# Side-chain substitutions in a minibinder against a DUF4286 protein

Target, a DUF4286 domain-containing protein from Legionellales: MVIYEVNLTIDPEIFVQFQAWLKKHVAEIIQFPGFMQACILKQEKETKSAKEKLTVQYQLDNGDSLSRYLSELAPQMREDGIHLFQTKFSADRRIFEVQEIISK

Starting design, an 88-residue minibinder: NEEELTSEDYKWLKRVFDRIRAEAKKSPERARKVKEFLPSLYQKAAKAKDFKEAFELAKEVAKKSEFFSGLSESELRKIAVYLLLITR

This is the structural model for those sequences.
């Protein structure tokens, strides 16, 4: 099981539009084989920060599924955001292999 | 230094790649060619370390593939910047 994490920094003037678009964008991505679910997280804004921060965490069954997404569909999905919002947002992406799940 | 893309460059780049994807709708043979071309291009671009490597890739592709045929050196530089953006 892997987590694909996308950390988004977004200019405030497009944030409401970006959030609405992001929900549909994520819903489309999780239709790709191997995706199980996604969480869209809003990071609490620091008082001096002008930027909004969202994180999307996609849960996938394995690393092979993620590799297929990254080679087959991810470039087209990234085009969608770039064409709508250009330089008014940025993304930092991380991949985690889930080592353990600990439940109460 | 790589060239920074303008809003007009993004519109042009969208047209280039949309035209390639539209070829897949013309026939099963064209669909096969697009399915061979685009994923391979993206996989190679993902391995490019910097603009120089991405630009060399774009030039090599233009020599071998109809999909980048007739593009100028300036246009291929813009494609290289775009490939770096969408494969990271």

The site was a mostly helical stretch of the target, from about Ser71 to Thr87, mixing nonpolar Pro75 and Ile82 with polar or charged Gln76, Arg78, Glu79 and His83. The binder faced it with helices 1, 2 and 4. All structures and changes in binding were computed, not measured. Each candidate was made from the best design so far, the incumbent, and compared with it.

## 1. Ser7Pro

Ser7Pro was predicted to leave binding essentially unchanged. Ser7, in binder helix 1, had hydrogen-bonded to target Gln86, whereas proline, lacking a hydroxyl, only grazed it. Binder Gln43 also lost its packing against target Ser71, and binder Arg88 its backbone hydrogen bond to target Arg78. These contacts seemed to matter little, and the starting design stayed.

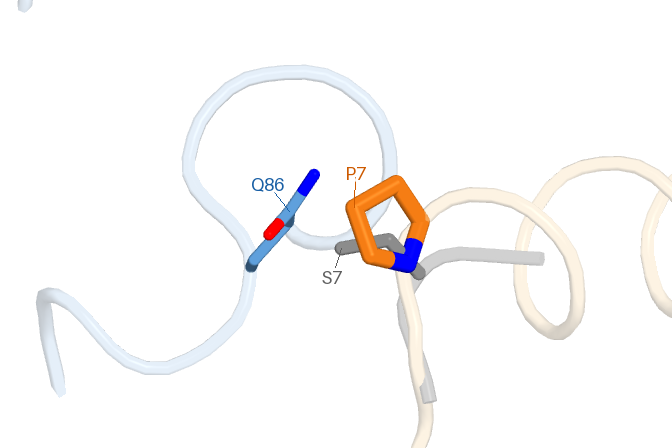
Ser7Pro near target Gln86, with the old side chain gray, the new one orange and the target residue blue. Each close-up shows one of several predicted models, with close polar atoms joined by dashes; the text counts only contacts that most of the models share.

## 2. Arg21Val + Tyr42Asn

Predicted binding after Arg21Val + Tyr42Asn was far worse than that of the incumbent, and no reliable complex emerged. Arg21 in helix 1 had formed a salt bridge with target Glu79, and Tyr42 in helix 2 had rested against target Pro75. The rejected pair removed both a charge and an aromatic ring, so either loss could have been responsible.

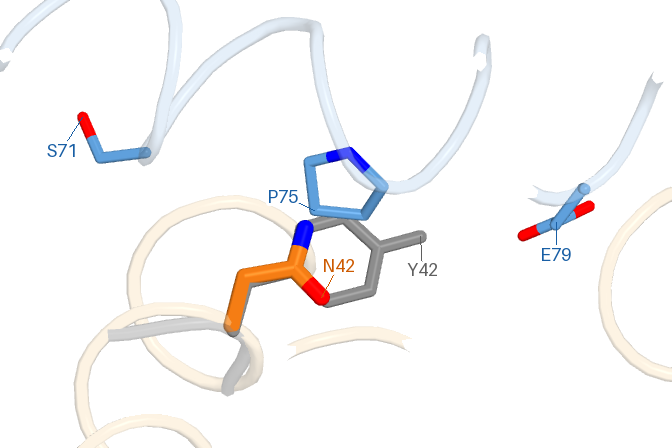
Tyr42Asn, superimposed on the earlier pose, with target Ser71, Pro75 and Glu79.

## 3. Gln43Arg

The Gln43Arg variant, modelled with the target, was seemingly no different as a binder. Both side chains at this helix 2 position lay against target Ser71. The added charge found no acidic partner, and the substitution was not kept.

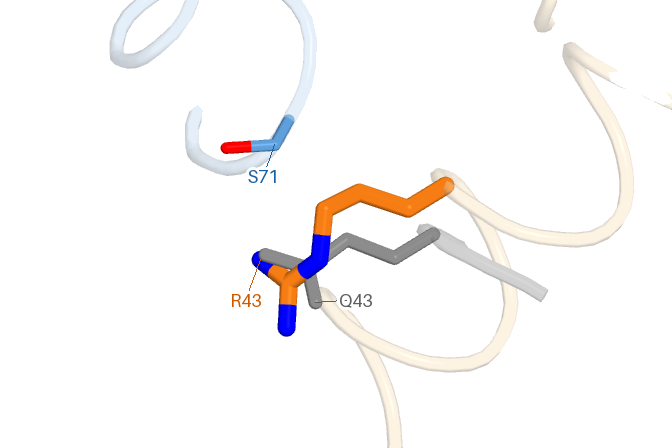
Gln43Arg beside target Ser71.

## 4. Tyr42Trp

Tyr42Trp was predicted to strengthen binding. Tyrosine had packed against target Pro75 alone, while tryptophan also reached Glu72 and Gln76. The larger indole probably covered more of the target helix, where a proline ring and the methylene groups of its neighbours offered surface suited to an aromatic face. This candidate became the incumbent.

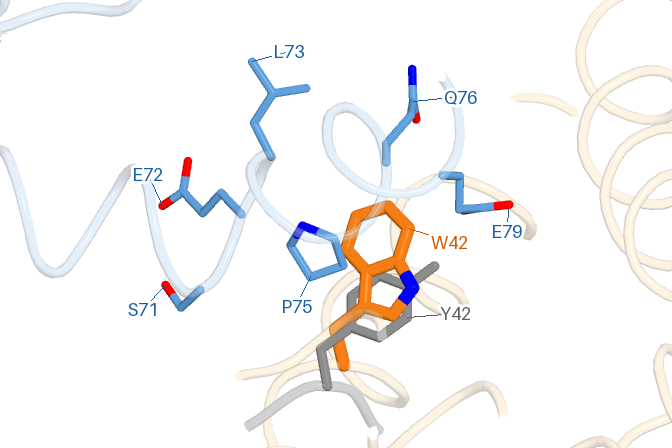
Tyr42Trp among target residues including Glu72, Pro75 and Gln76.

## 5. Thr87Ala

Computed binding after Thr87Ala was worse than that of the incumbent. Binder Thr87, in helix 4, had only brushed target Pro75 and Arg78. Alanine gained a backbone hydrogen bond to that arginine, and binder Ile86 reached target Ile82, but binder Trp42 and Gln43 lost their packing on target Glu72 and Ser71, respectively. The losses along helix 2 may have outweighed the gains. Threonine was retained.

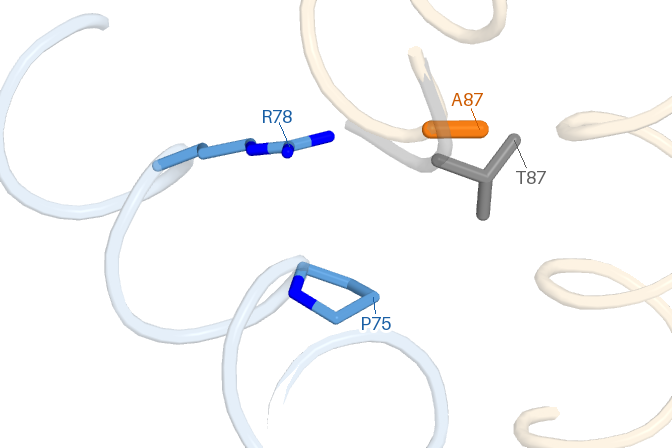
Thr87Ala with target Pro75 and Arg78.

## 6. Ile86Phe

The modelled Ile86Phe variant was seemingly a far weaker binder and could not be placed with confidence. Ile86, in helix 4, had nestled against target Pro75 and Glu79 and made a backbone hydrogen bond to target Arg78. A rigid phenyl ring was perhaps too bulky for that space, and isoleucine stayed.

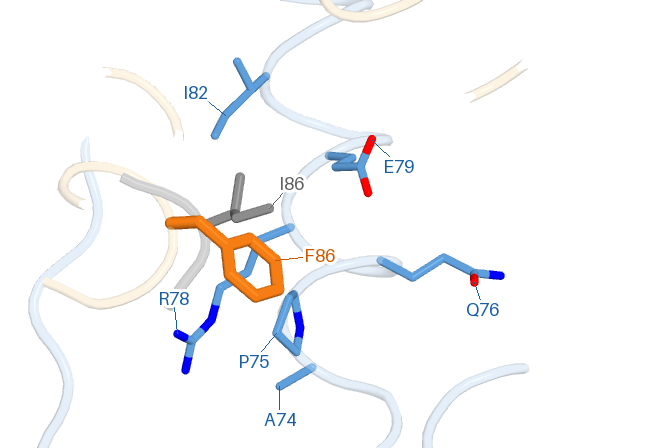
Ile86Phe, overlaid on the earlier pose, with target residues including Pro75, Arg78, Glu79 and Ile82.

## 7. Ser7Pro + Arg21Tyr

Ser7Pro + Arg21Tyr strengthened predicted binding. Proline again gave up the hydrogen bond to target Gln86. Tyr21 replaced the salt bridge to target Glu79 with a hydrogen bond and packed against both that residue and target Gln76. Since Ser7Pro alone had been neutral, tyrosine, offering a ring as well as a polar tip, was the likelier contributor, although this candidate did not separate them. Both were carried forward with Trp42.

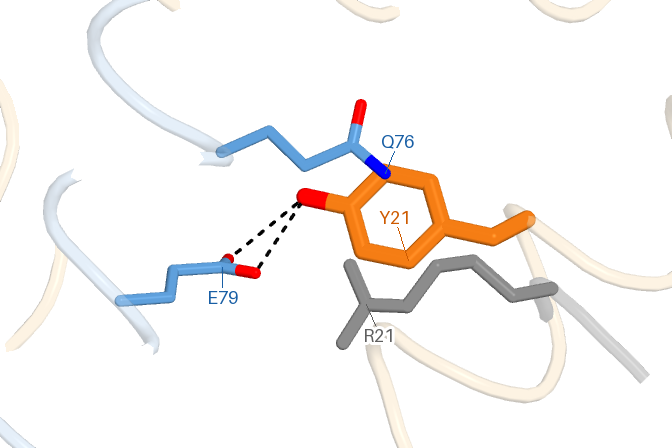
Arg21Tyr with target Gln76 and Glu79.

## 8. Trp42Tyr

Predicted binding after Trp42Tyr fell far below that of the incumbent. Without the indole spanning target Glu72, Pro75 and Gln76, no dependable pose was found. Tyrosine had been tolerated here in the starting design, so the binder may have come to rely more on tryptophan after the helix 1 changes. Trp42 remained.

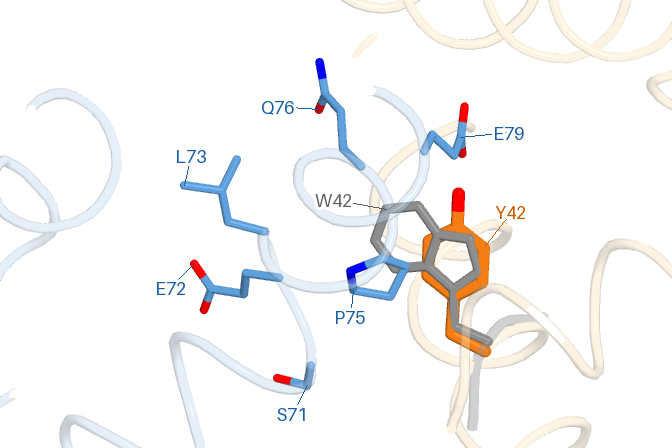
Trp42Tyr among target residues including Glu72, Pro75 and Gln76.

## 9. Tyr21Thr + Leu85Phe

The Tyr21Thr + Leu85Phe variant appeared a much weaker binder in the model, its placement uncertain. Threonine was probably too short to reach target Gln76 and Glu79 as Tyr21 had, while phenylalanine added bulk to helix 4 where Leu85 had scarcely met target Ile82. The effects could not be disentangled, and both substitutions were dropped.

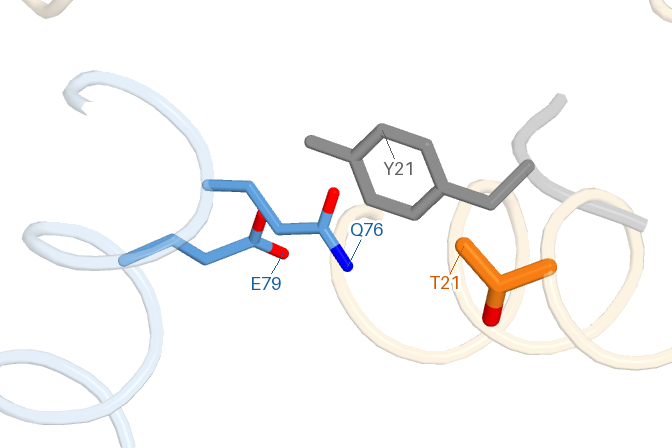
Tyr21Thr with target Gln76 and Glu79.

## 10. Phe17Tyr + Arg88Lys

Phe17Tyr + Arg88Lys was predicted to weaken binding greatly, leaving no convincing complex. Phe17, in helix 1, had lightly touched target Glu79, and the binder's terminal Arg88 had made a backbone hydrogen bond to target Arg93. Both substitutions were conservative, and these sparse contacts did not explain so large a loss. Neither was kept.

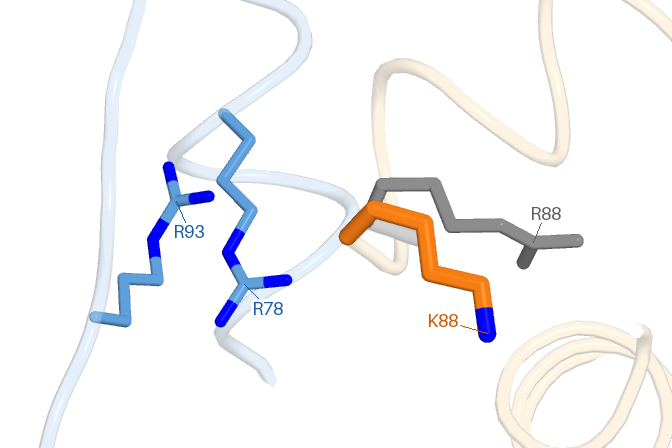
Arg88Lys with target Arg78 and Arg93.

## 11. Ile86Asn

Computed binding after Ile86Asn was far worse than that of the incumbent, with no trustworthy pose. Asparagine is close to isoleucine in size, but burying its amide against target Pro75 and Glu79 would probably cost favourable interactions with water. The incumbent stood.

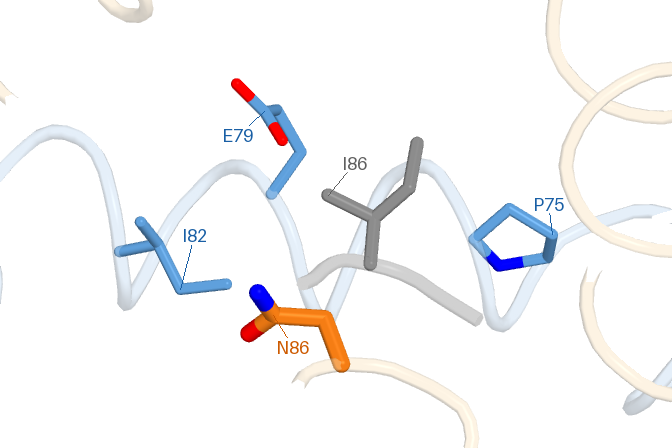
Ile86Asn with target Pro75, Glu79 and Ile82.

## 12. Ile86Ser

The Ile86Ser variant, as modelled, also seemed a far weaker binder and lacked a well-defined pose. Small, polar serine could in principle preserve the backbone bond to target Arg78, but hardly the packing against target Pro75 and Glu79. With larger, similar-sized and smaller replacements all rejected, the position seemed to need both the shape and the hydrophobicity of isoleucine.

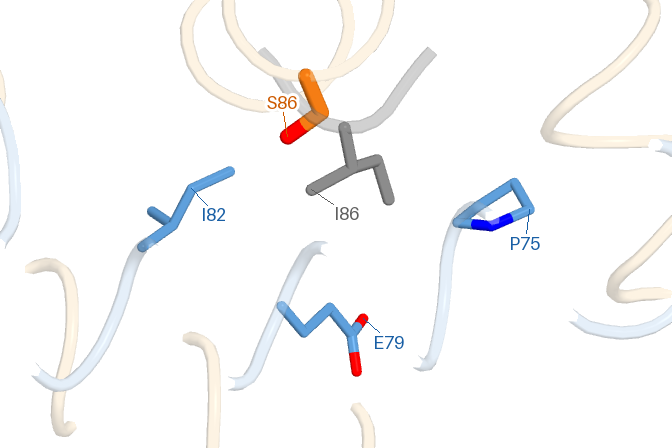
Ile86Ser, superimposed on the earlier pose, with target Pro75, Glu79 and Ile82.

## 13. Tyr82Lys

Tyr82Lys sharply weakened predicted binding. Tyr82, in helix 4, had both packed against and hydrogen-bonded to target Glu79 and His83. Lysine formed a salt bridge with that glutamate and touched target Ile82, but the binder shifted. Its Tyr10 slid from target Ile82 and Gln86 to target Thr87, and its Tyr21 lost packing on target Gln76. New contacts from binder Asp18 to target His83 and binder Trp42 to target Glu79 apparently did not compensate, and tyrosine stayed.

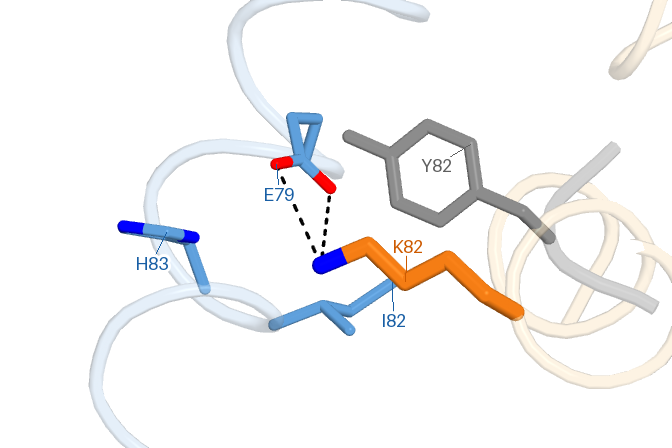
Tyr82Lys with target Glu79, Ile82 and His83.

## 14. Trp12Phe

Predicted binding after Trp12Phe was better than that of the incumbent. Neither residue at this helix 1 position made steady contact with the target. Elsewhere, binder Lys14 gained hydrogen bonds to the side chain and backbone of target His83, and binder Tyr10 reached target Thr87. Binder Tyr21 lost packing on target Gln76 and Glu79, as did binder Trp42 on target Glu72. The benefit was presumably indirect, perhaps because the smaller ring let helix 1 settle differently. This candidate became the incumbent.

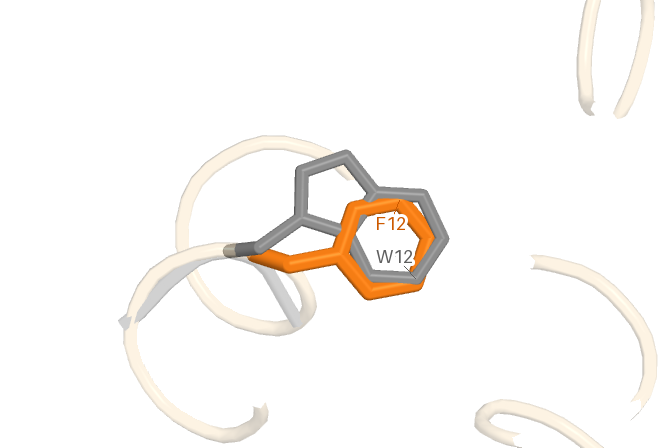
Trp12Phe, with the old binder laid onto the new pose and no target residue near enough to draw.

## 15. Tyr82Phe

The modelled Tyr82Phe variant was seemingly a far weaker binder, without a credible pose. Tyr82 had hydrogen-bonded to target Glu79 and packed against it and target Ile82. Only the hydroxyl was removed, which suggested that a ring beside this carboxylate needed to donate a hydrogen bond too. The substitution was discarded.

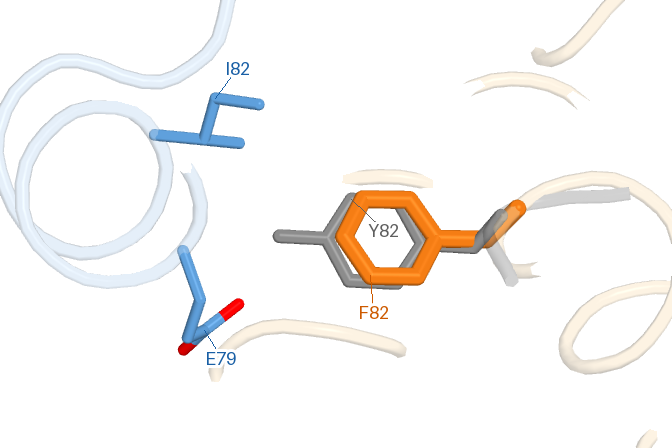
Tyr82Phe, overlaid on the earlier pose, with target Glu79 and Ile82.

## 16. Tyr21Arg

Tyr21Arg was predicted to weaken binding severely. Tyr21 had hydrogen-bonded to target Gln76 and Glu79 and leaned on target His83, whereas arginine made only the salt bridge to the glutamate. The contacts newly gained by binder Tyr10 and Lys14 disappeared, although binder Trp42 regained target Glu72 and binder Tyr82 regained target His83. Charge pairing again seemed a poor replacement for tyrosine, which was retained.

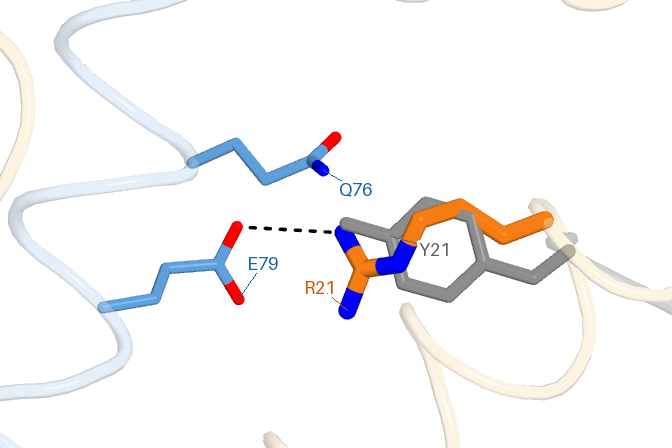
Tyr21Arg with target Gln76 and Glu79, the old binder laid onto the new pose.

## The final design and what the target wanted

The best design combined Ser7Pro + Trp12Phe + Arg21Tyr + Tyr42Trp. Its interface was modelled with confidence, and its predicted binding was far better than that of the start.

Final sequence: NEEELTPEDYKFLKRVFDRIYAEAKKSPERARKVKEFLPSLWQKAAKAKDFKEAFELAKEVAKKSEFFSGLSESELRKIAVYLLLITR

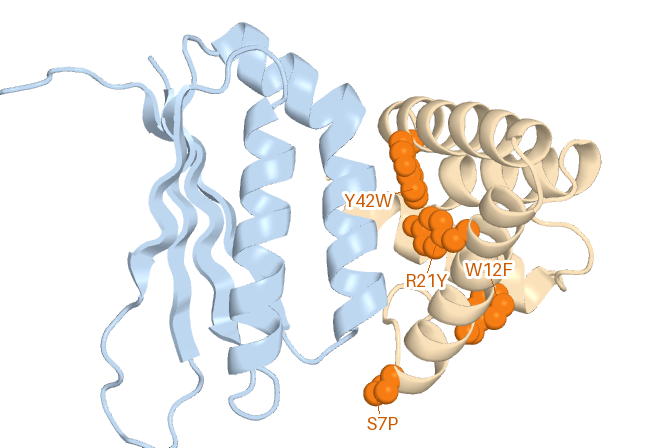
The final complex, with the target pale blue, the binder pale orange and the side chains that differ from the start as orange spheres.

The predictions favoured tyrosines at binder positions 21 and 82, both hydrogen-bonding to target Glu79, and a broad tryptophan at 42 covering target Pro75, Gln76 and Glu79. In helix 4 they preferred Thr87, against target Pro75, and Ile86, even though its only steady contact in the final model was a backbone bond to target Arg78. Away from the interface, phenylalanine was preferred to tryptophan at 12, while positions 7 and 43 tolerated the changes tried. Binder Tyr10, Lys14, Phe17 and Asp18 completed the interface around target His83, but none was varied alone.

The predictions argued against trading either tyrosine for a salt bridge, removing the hydroxyl at 82, shrinking the ring at 42, or putting an aromatic or polar side chain at 86.